# Antibody substitutions at the Link domain of brevican

The surface that this antibody Fv covered on the Link domain of brevican core protein combined a helical patch, an exposed strand and loops bearing acidic and hydrophobic side chains. Every structure and binding outcome described here was computed rather than measured.

Target sequence: VVFLYREGSARYAFSFSGAQEACARIGAHIATPEQLYAAYLGGYEQCDAGWLSDQTVRYPIQTPREACYGDMDGFPGVRNYGVVDPDDLYDVYCYA

Starting antibody: VH: EVTLKESGPALVKPTQTLTLTCTFSGFSLDTPGVQVGWIRQPPGKALEWLANIWWSKNKDYNPSLKNRLTISKDTSKNQVVLTMTNMDPVDTATYYCARNAYLLFDVWGQGTMVTVSS VL: DIQMTQSPSSLSASVGDRVTITCLASEDIFLELAWYQQKPGKAPKLLIYAAKYLMSGVPSRFSGSGSGTDYTLTISSLQPEDFATYYCQQTFEIPLTFGGGTKVEIK

Here is the predicted structure of the unmutated complex.
């Protein structure tokens, strides 16, 4: 099961290494892109940018909307920020 | 209306450095999720991705060329610049810049032909 | 790195024909596939993204399908303006990779 993870109320609080450690603290692993996309194809929706195991930041959108970096011309999909500086701060997707 | 236009030399000698400028309008490279990328196409051959630069400071390079490529941006001028070192006749191609949204190239420039010969 | 293999490399067809172009990825790309059309002397034009969604203004005779590693572009009734070269591109991971292209020619 893939899920977005935060600690406390803080949004976008993890560096890449911090994200890996955060998933491990709860007995999970940082999710792979394959795991996130499988969840997306099964209907998973989360308007929140999060680290994946390949040091990319992505998030799955089923219902395009302005609050989630616009609507991408009205098209659903996984938004992909590419490989991101490991010191930048985001949430994390974990897998259990 | 979104437009992009490539500019730079039409002829480059072997070993020289190519500098190409992409000037765009109708969008901002400061908008999250937006990128500009470079793609080339040798005459009669397939498309080859070269590099992307993101709204953030992130940059991606084709690993087969990454020691030869540098991409940068000047958002105040709506420009993206690609440099490619140590040019060789096999690098003769049409060079395109294109807007990218989440790895999709949705709007392309017209392309600029670069010939590498002595 | 994900290799994209496109077939056929060229084909000849008549106006009104049904045309099918295949794109094979070296690993699962989870529908992260785009199709582009390129006419001689012109830049490529995005036709389809996410394997099946038509861009605005693209005629309904174009369709995309597939899953896993196997993807197909279909033109249900070829028109004179459809004679072009078609490229697939995976959008799943960097480096971005294109297929080798399929040239559709008049018979």
């Amino acid at each position: 099961v893939v899920f977005l993870y935060r600690e406390g109320s803080a949004r976008y609080a993890f560096s890449f290494s911090g994200a890996q450690e955060a998933c491990a603290r709860i007995g999970a692993h940082i999710a792979t892109p394959e795991q996130l996309y499988a969840a997306y194809l099964g209907g998973y929706e989360q308007c929140d940018a999060g680290w994946l195991s390949d040091q990319t930041v992505r998030y799955p959108i089923q219902t395009p909307r302005e609050a989630c970096y616009g609507d991408m011309d009205g098209f659903p999909g996984v938004r992909n920020y590419g490989v991101v500086d490991p010191d930048d701060l985001y949430d994390v997707y974990c897998y259990a | 209306e979104v437009t992009l236009k490539e500019s730079g030399p039409a002829l480059v000698k072997p070993t020289q450095t190519l500098t190409l400028t992409c000037t765009f309008s109708g969008f901002s490279l400061d908008t999250p999720g937006v990128q500009v990328g470079w793609i080339r196409q040798p005459p009669g051959k397939a498309l080859e991705w070269l590099a992307n630069i993101w709204w953030s400071k992130n940059k991606d390079y084709n690993p087969s060329l990454k020691n030869r490529l540098t991409i940068s941006k000047d958002t105040s001028k709506n420009q993206v610049v690609l440099t490619m070192t140590n040019m060789d006749p096999v690098d003769t191609a049409t060079y395109y810049c294109a807007r990218n949204a989440y790895l999709l190239f949705d709007v392309w420039g017209q392309g600029t032909m670069v010939t590498v010969s002595s | 790195d994900i290799q994209m293999t496109q077939s056929p490399s060229s084909l000849s067809a008549s106006v009104g024909d049904r045309v099918t172009i295949t794109c094979l990825a070296s690993e699962d790309i989870f529908l992260e596939l785009a199709w582009y059309q390129q006419k001689p002397g012109k830049a490529p034009k995005l036709l389809i993204y996410a394997a099946k969604y038509l861009m605005s203004g693209v005629p309904s005779r174009f369709s995309g399908s597939g899953s896993g590693t196997d993807y197909t572009l279909t033109i249900s009734s070829l028109q004179p303006e459809d004679f072009a070269t078609y490229y697939c591109q995976q959008t799943f991971e960097i480096p971005l990779t294109f297929g080798g292209g399929t040239k559709v020619e008049i018979k």

Numbering is sequential along each chain. Antibody residues are marked heavy-chain or light-chain, and unmarked residues belong to brevican. Each design was made from, and compared with, the best so far, called the incumbent.

## Heavy-chain glutamine 35 to arginine and tryptophan 54 to histidine; light-chain glutamate 93 to valine

Of the original residues, only heavy-chain Trp54 had steady contacts, with Tyr81 and Gly82. Predicted binding was about the same, and the starting antibody remained the incumbent. The arginine hydrogen-bonded to the backbone of Asn80 and Tyr81, while the histidine and valine merely grazed brevican. New bonds may have offset lost packing.

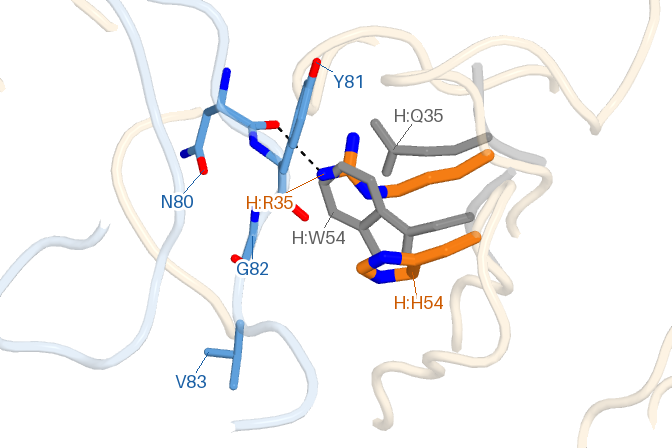
Heavy-chain tryptophan 54 to histidine and glutamine 35 to arginine near Asn80 and Tyr81, with old side chains gray, new ones orange and target residues blue. Throughout, dashed lines are the polar contacts of just the one model drawn; only those that persist from model to model count as bonds in the text.

## Heavy-chain glutamine 35 to lysine and serine 56 to lysine; light-chain isoleucine 94 to leucine

Neither heavy-chain residue had a steady partner, and light-chain Ile94 brushed Gly82. This design was predicted to bind more tightly and became the incumbent. Heavy-chain Lys35 hydrogen-bonded to the Tyr81 backbone, heavy-chain Lys56 just reached Asp88, and the leucine rested against Val83. Positive charge near an acidic loop plausibly helped, though no substitution was isolated.

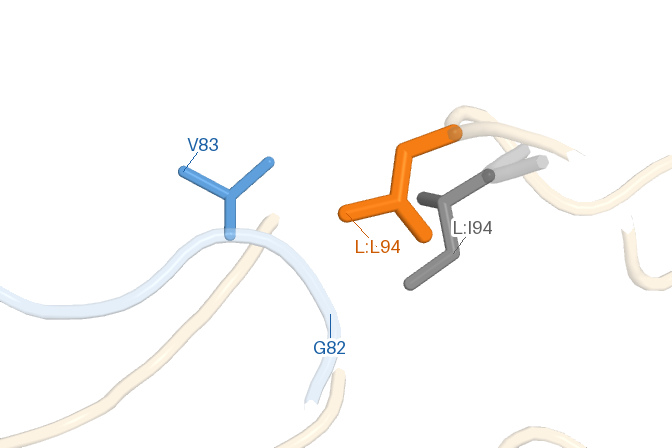
Light-chain isoleucine 94 to leucine, beside Gly82 and Val83.

## Heavy-chain valine 34 to phenylalanine and leucine 104 to valine; light-chain tyrosine 53 to isoleucine

Heavy-chain Val34 lacked steady contacts, heavy-chain Leu104 grazed Met72, and light-chain Tyr53 covered Phe75 and Pro76. Predicted binding was weaker. The phenylalanine met Gly70 and the new valine met Met72, but the isoleucine kept only Phe75. Losing an aromatic ring against proline may have outweighed those gains.

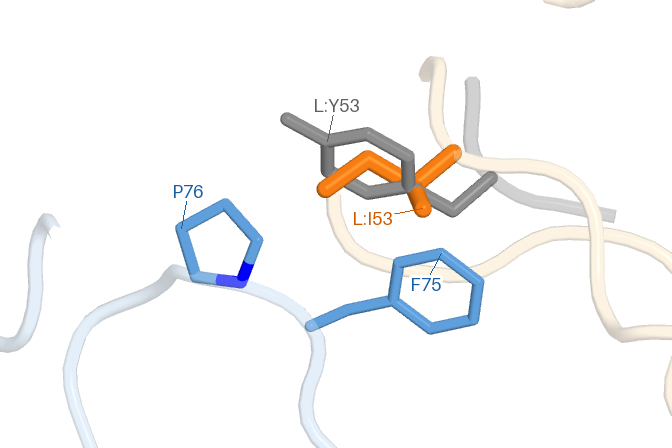
Light-chain tyrosine 53 to isoleucine, beside Phe75 and Pro76.

## Heavy-chain aspartate 30 to serine and tryptophan 54 to aspartate; light-chain leucine 31 to tyrosine

Heavy-chain Asp30 had no steady partner, heavy-chain Trp54 lay against Val83, and light-chain Leu31 scarcely reached Leu41. Slightly stronger predicted binding made this the incumbent. Neither new heavy-chain residue engaged brevican, but the tyrosine settled against Leu41, perhaps burying more hydrophobic surface.

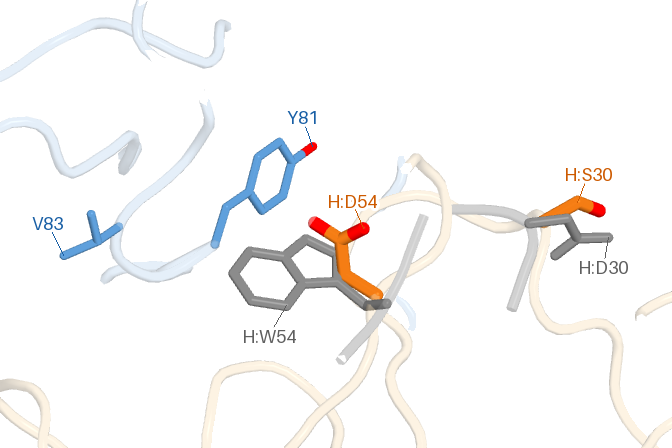
Heavy-chain tryptophan 54 to aspartate and aspartate 30 to serine, with Tyr81 and Val83.

## Heavy-chain lysine 57 to aspartate and aspartate 60 to glutamate

Heavy-chain Lys57 made no steady contact, and heavy-chain Asp60 brushed Val83. Predicted binding hardly changed, so the incumbent stayed. The longer glutamate hydrogen-bonded to the Val83 backbone without evident benefit, and the new aspartate found no partner.

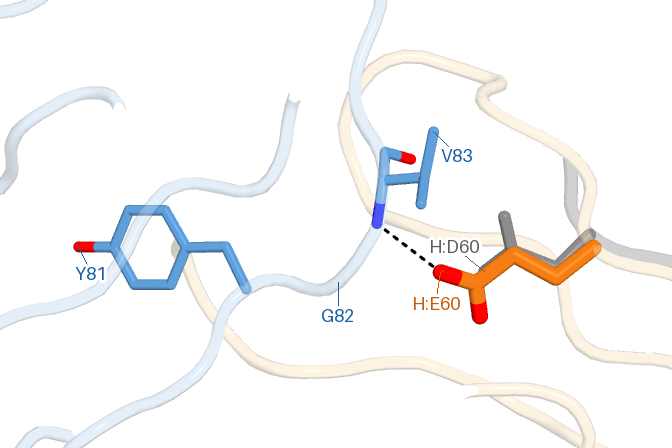
Heavy-chain aspartate 60 to glutamate, near Gly82 and Val83.

## Heavy-chain lysine 57 to glutamate; light-chain phenylalanine 30 to arginine

The lysine was unengaged, whereas light-chain Phe30 lay across Glu34 and Tyr37. The design was predicted to bind far more weakly. Arginine kept both neighbours, but light-chain Glu32 lost its hydrogen bond to Tyr37. The helix may prefer an aromatic partner, although the new glutamate, without steady contacts, also added negative charge against an acidic target.

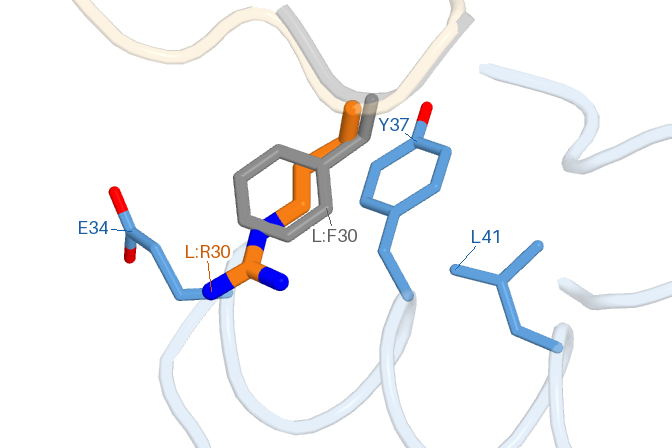
Light-chain phenylalanine 30 to arginine, beside Glu34 and Tyr37.

## Heavy-chain leucine 103 to threonine; light-chain tyrosine 49 to isoleucine

The leucine contacted Asn80, and the tyrosine, a framework residue, contacted Phe75. Predicted binding was slightly stronger, and both substitutions were carried forward. The smaller residues kept those partners, light-chain Thr91 gained a backbone hydrogen bond to Asn80, and heavy-chain Lys35 switched its bond from Tyr81 to Val83. Reduced bulk may have let the interface settle.

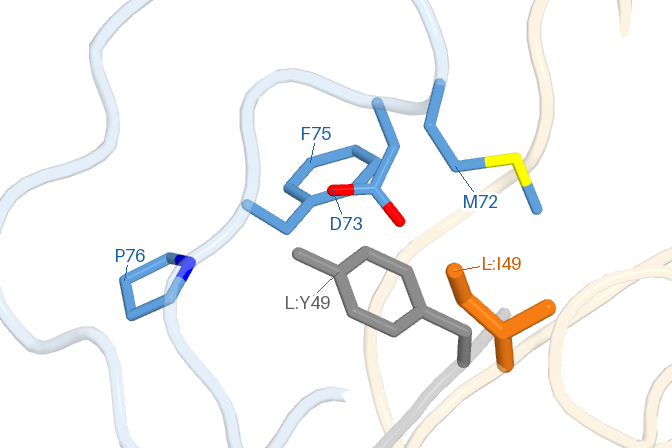
Light-chain tyrosine 49 to isoleucine, near Met72 and Phe75.

## Heavy-chain aspartate 60 to glutamate and threonine 103 to methionine; light-chain isoleucine 49 to tyrosine

The aspartate grazed Val83, the threonine touched Asn80, and the isoleucine touched Phe75. With predicted binding essentially level, the incumbent stood. Methionine added Gly82, while glutamate and tyrosine hydrogen-bonded to the backbones of Val83 and Met72, respectively. Heavy-chain Lys35 and Asn58 both lost their Val83 bonds, suggesting an exchange of interactions.

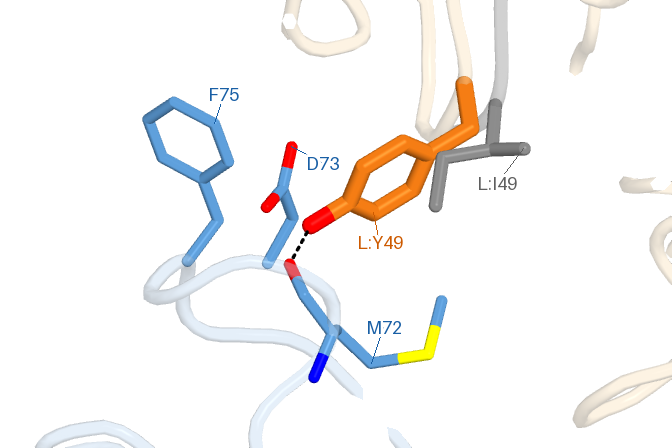
Light-chain isoleucine 49 to tyrosine, near Met72 and Phe75.

## Heavy-chain threonine 103 to glutamine

This threonine in the third heavy-chain binding loop rested against Asn80. The design was predicted to bind more tightly and became the incumbent. Glutamine spanned Asn80 and Gly82, and as the sole substitution it earned the credit. Its longer, polar side chain probably suited the exposed strand.

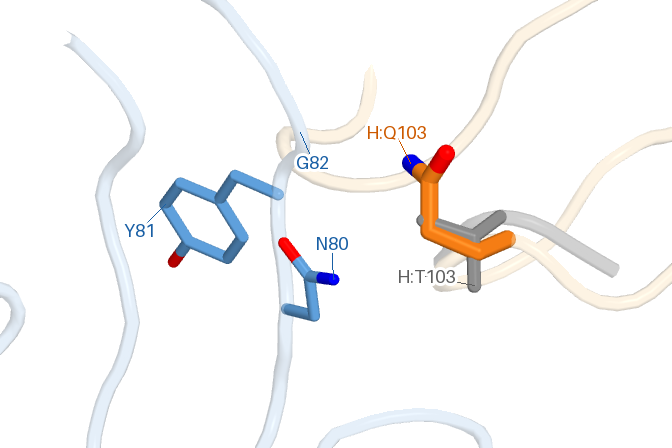
Heavy-chain threonine 103 to glutamine, beside Asn80 and Gly82.

## Heavy-chain aspartate 60 to methionine and tyrosine 102 to histidine; light-chain phenylalanine 30 to tyrosine

The aspartate brushed Val83, heavy-chain Tyr102 contacted Gly70, Asp71, Asn80 and Tyr81, and the phenylalanine covered Glu34 and Tyr37. Predicted binding was similar, and nothing was carried forward. Methionine leaned on Val83, histidine hydrogen-bonded to the Asn80 backbone, and light-chain Tyr30 preserved the helix contacts. Losing the salt bridge from heavy-chain Lys56 to Asp88 may have cancelled any gain.

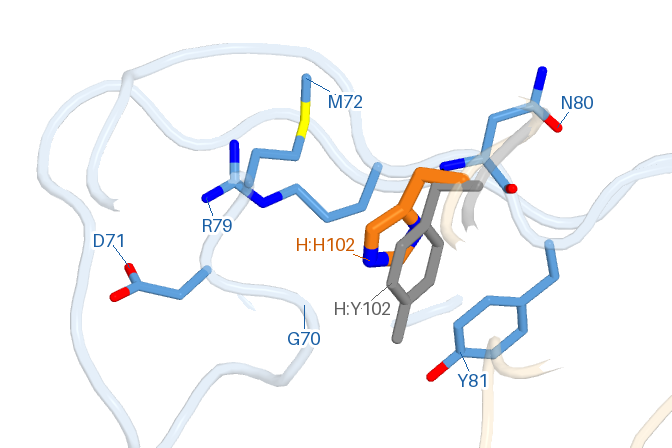
Heavy-chain tyrosine 102 to histidine, among Gly70, Asn80 and Tyr81.

## Heavy-chain lysine 56 to tyrosine; light-chain phenylalanine 92 to serine and leucine 94 to tryptophan

The lysine paired with Asp88, the phenylalanine covered Pro33, Glu34 and Tyr37, and the leucine met Val83. Predicted binding was far weaker. Tyrosine touched Asp88 without a salt bridge, serine gave up the helix despite adding a backbone bond to Asn80, and tryptophan only skimmed Val83. Any of these losses could have contributed.

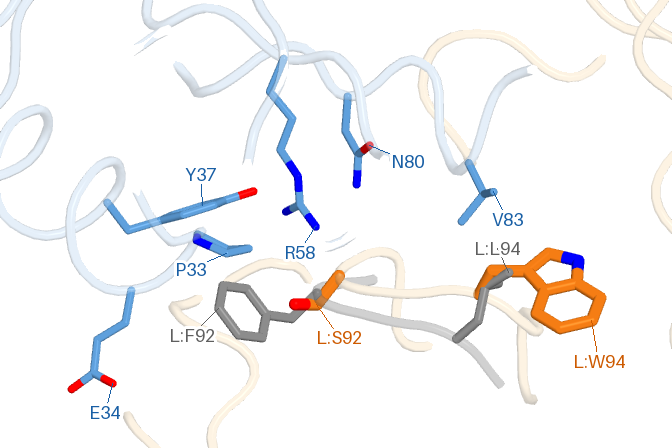
Light-chain phenylalanine 92 to serine and leucine 94 to tryptophan, with Pro33, Tyr37 and Val83.

## Heavy-chain aspartate 60 to glutamate

The aspartate made only glancing contact with Val83. Lengthening it left predicted binding about the same and the incumbent in place. Glutamate bonded to the Val83 backbone while heavy-chain Lys35 and Asn58 both let go of it, which suggested competition for one stretch of backbone.

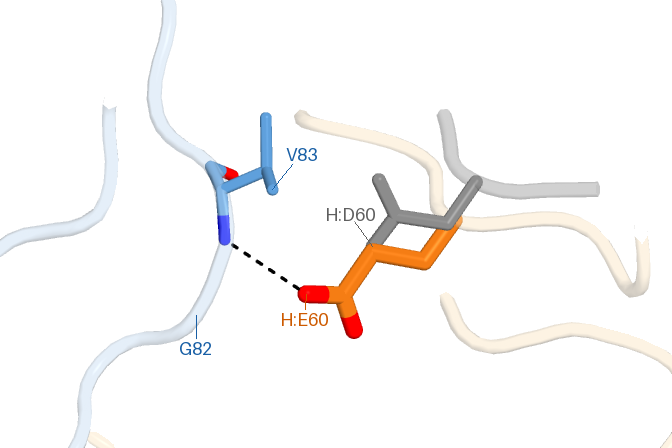
Heavy-chain aspartate 60 to glutamate, beside Gly82 and Val83.

## Heavy-chain glutamine 103 to methionine; light-chain tyrosine 31 to lysine and glutamate 32 to glutamine

Heavy-chain Gln103 spanned Asn80 and Gly82, the tyrosine met Leu41, and the glutamate met Tyr37. The incumbent stayed, as predicted binding scarcely moved. Methionine kept Asn80, lysine grazed Leu41, and the new glutamine retained Tyr37. Light-chain Phe30 picked up Leu41, possibly compensating.

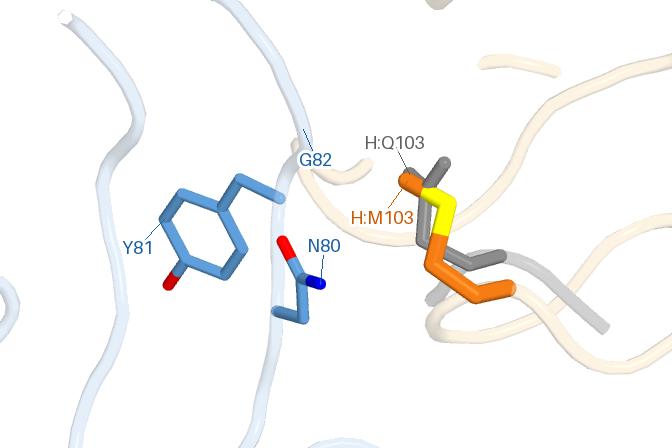
Heavy-chain glutamine 103 to methionine, beside Asn80 and Gly82.

## Heavy-chain tryptophan 55 to glycine; light-chain phenylalanine 30 to tyrosine and isoleucine 49 to tyrosine

The tryptophan lay against Tyr81 and Val84, the phenylalanine against Glu34 and Tyr37, and the isoleucine against Met72. This design was predicted to bind more weakly. Glycine lost the tryptophan's contacts, while light-chain Tyr49 bonded to the Met72 backbone and reached Phe75. Light-chain Tyr30 kept its neighbours and had been tolerated earlier, making the other substitutions likelier causes.

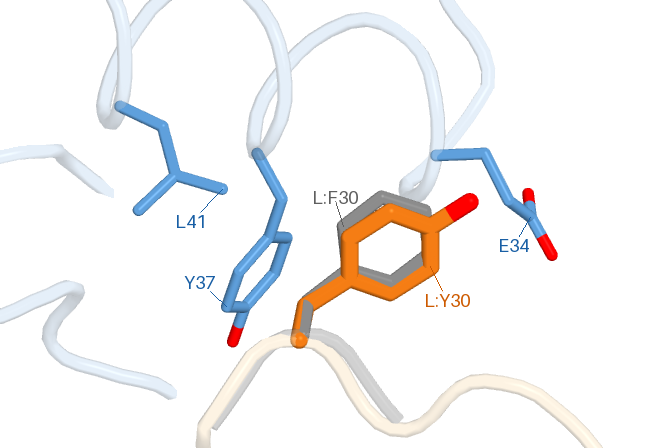
Light-chain phenylalanine 30 to tyrosine, beside Glu34 and Tyr37.

## Heavy-chain lysine 35 to arginine, aspartate 60 to glutamate and glutamine 103 to methionine

The lysine bonded to the backbones of Tyr81 and Val83, the aspartate brushed Val83, and the glutamine touched Asn80 and Gly82. Predicted binding weakened. Arginine held only Tyr81, methionine held only Asn80, and glutamate made glancing contacts. Because the other substitutions had appeared in neutral designs, the bulkier arginine was the leading suspect.

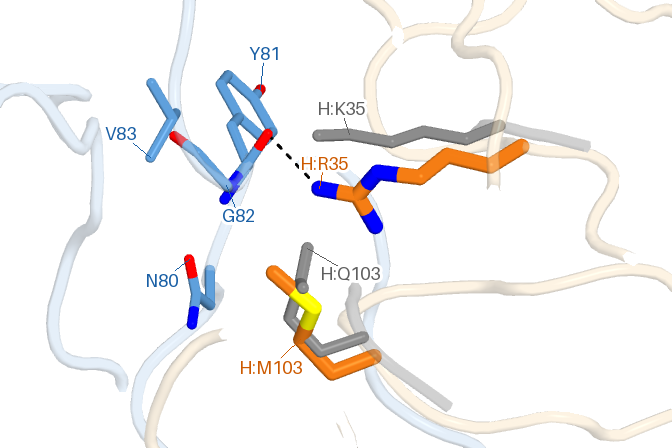
Heavy-chain lysine 35 to arginine and glutamine 103 to methionine, along Asn80 to Val83.

## Heavy-chain aspartate 60 to glutamate; light-chain isoleucine 49 to tyrosine

The aspartate skimmed Val83, and the isoleucine rested on Met72. Predicted binding was weaker. Both replacements hydrogen-bonded to their partners' backbones, but the existing Val83 bonds and the Asp88 salt bridge disappeared. Glutamate alone had been neutral, implicating tyrosine or the pairing. Context probably mattered, since the pair had been tolerated alongside heavy-chain threonine 103 to methionine.

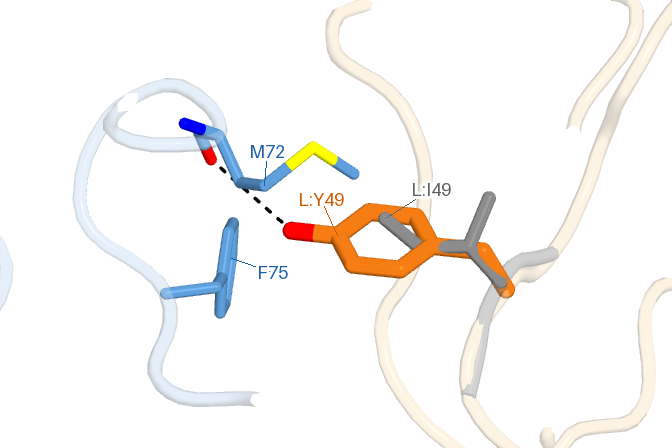
Light-chain isoleucine 49 to tyrosine, beside Met72 and Phe75.

## The resulting antibody

The best design was the one that introduced heavy-chain Gln103. It also carried heavy-chain Ser30, Lys35, Asp54 and Lys56 and light-chain Tyr31, Ile49 and Leu94, and was predicted to bind far more tightly than the starting antibody.

Final sequence: VH: EVTLKESGPALVKPTQTLTLTCTFSGFSLSTPGVKVGWIRQPPGKALEWLANIDWKKNKDYNPSLKNRLTISKDTSKNQVVLTMTNMDPVDTATYYCARNAYQLFDVWGQGTMVTVSS VL: DIQMTQSPSSLSASVGDRVTITCLASEDIFYELAWYQQKPGKAPKLLIIAAKYLMSGVPSRFSGSGSGTDYTLTISSLQPEDFATYYCQQTFELPLTFGGGTKVEIK

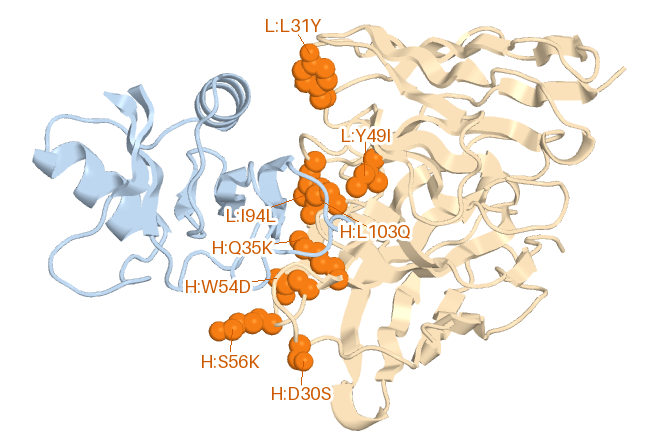
The final complex, with brevican pale blue, the antibody pale orange and substituted side chains as orange spheres.

## What this surface asked of a binder

At the helix, the predictions favored aromatic side chains at light-chain positions 30 and 92. Along the strand and adjoining loop, they favored heavy-chain Lys35 and Asn58 as backbone hydrogen-bond partners, heavy-chain Lys56 opposite Asp88, and light-chain Leu94 against Val83. Heavy-chain Trp55 and Tyr102 and light-chain Tyr53 supplied further aromatic packing. Only the benefit of glutamine over threonine at heavy-chain position 103 was isolated, so the other preferences remained inferences.

Designs that replaced the rings at light-chain positions 30, 53 or 92 or heavy-chain position 55 with nonaromatic residues had weaker predicted binding, and extra bulk at heavy-chain 35 or light-chain 49 warranted caution. A new hydrogen bond offered little predicted advantage when it displaced those already holding the target's backbone.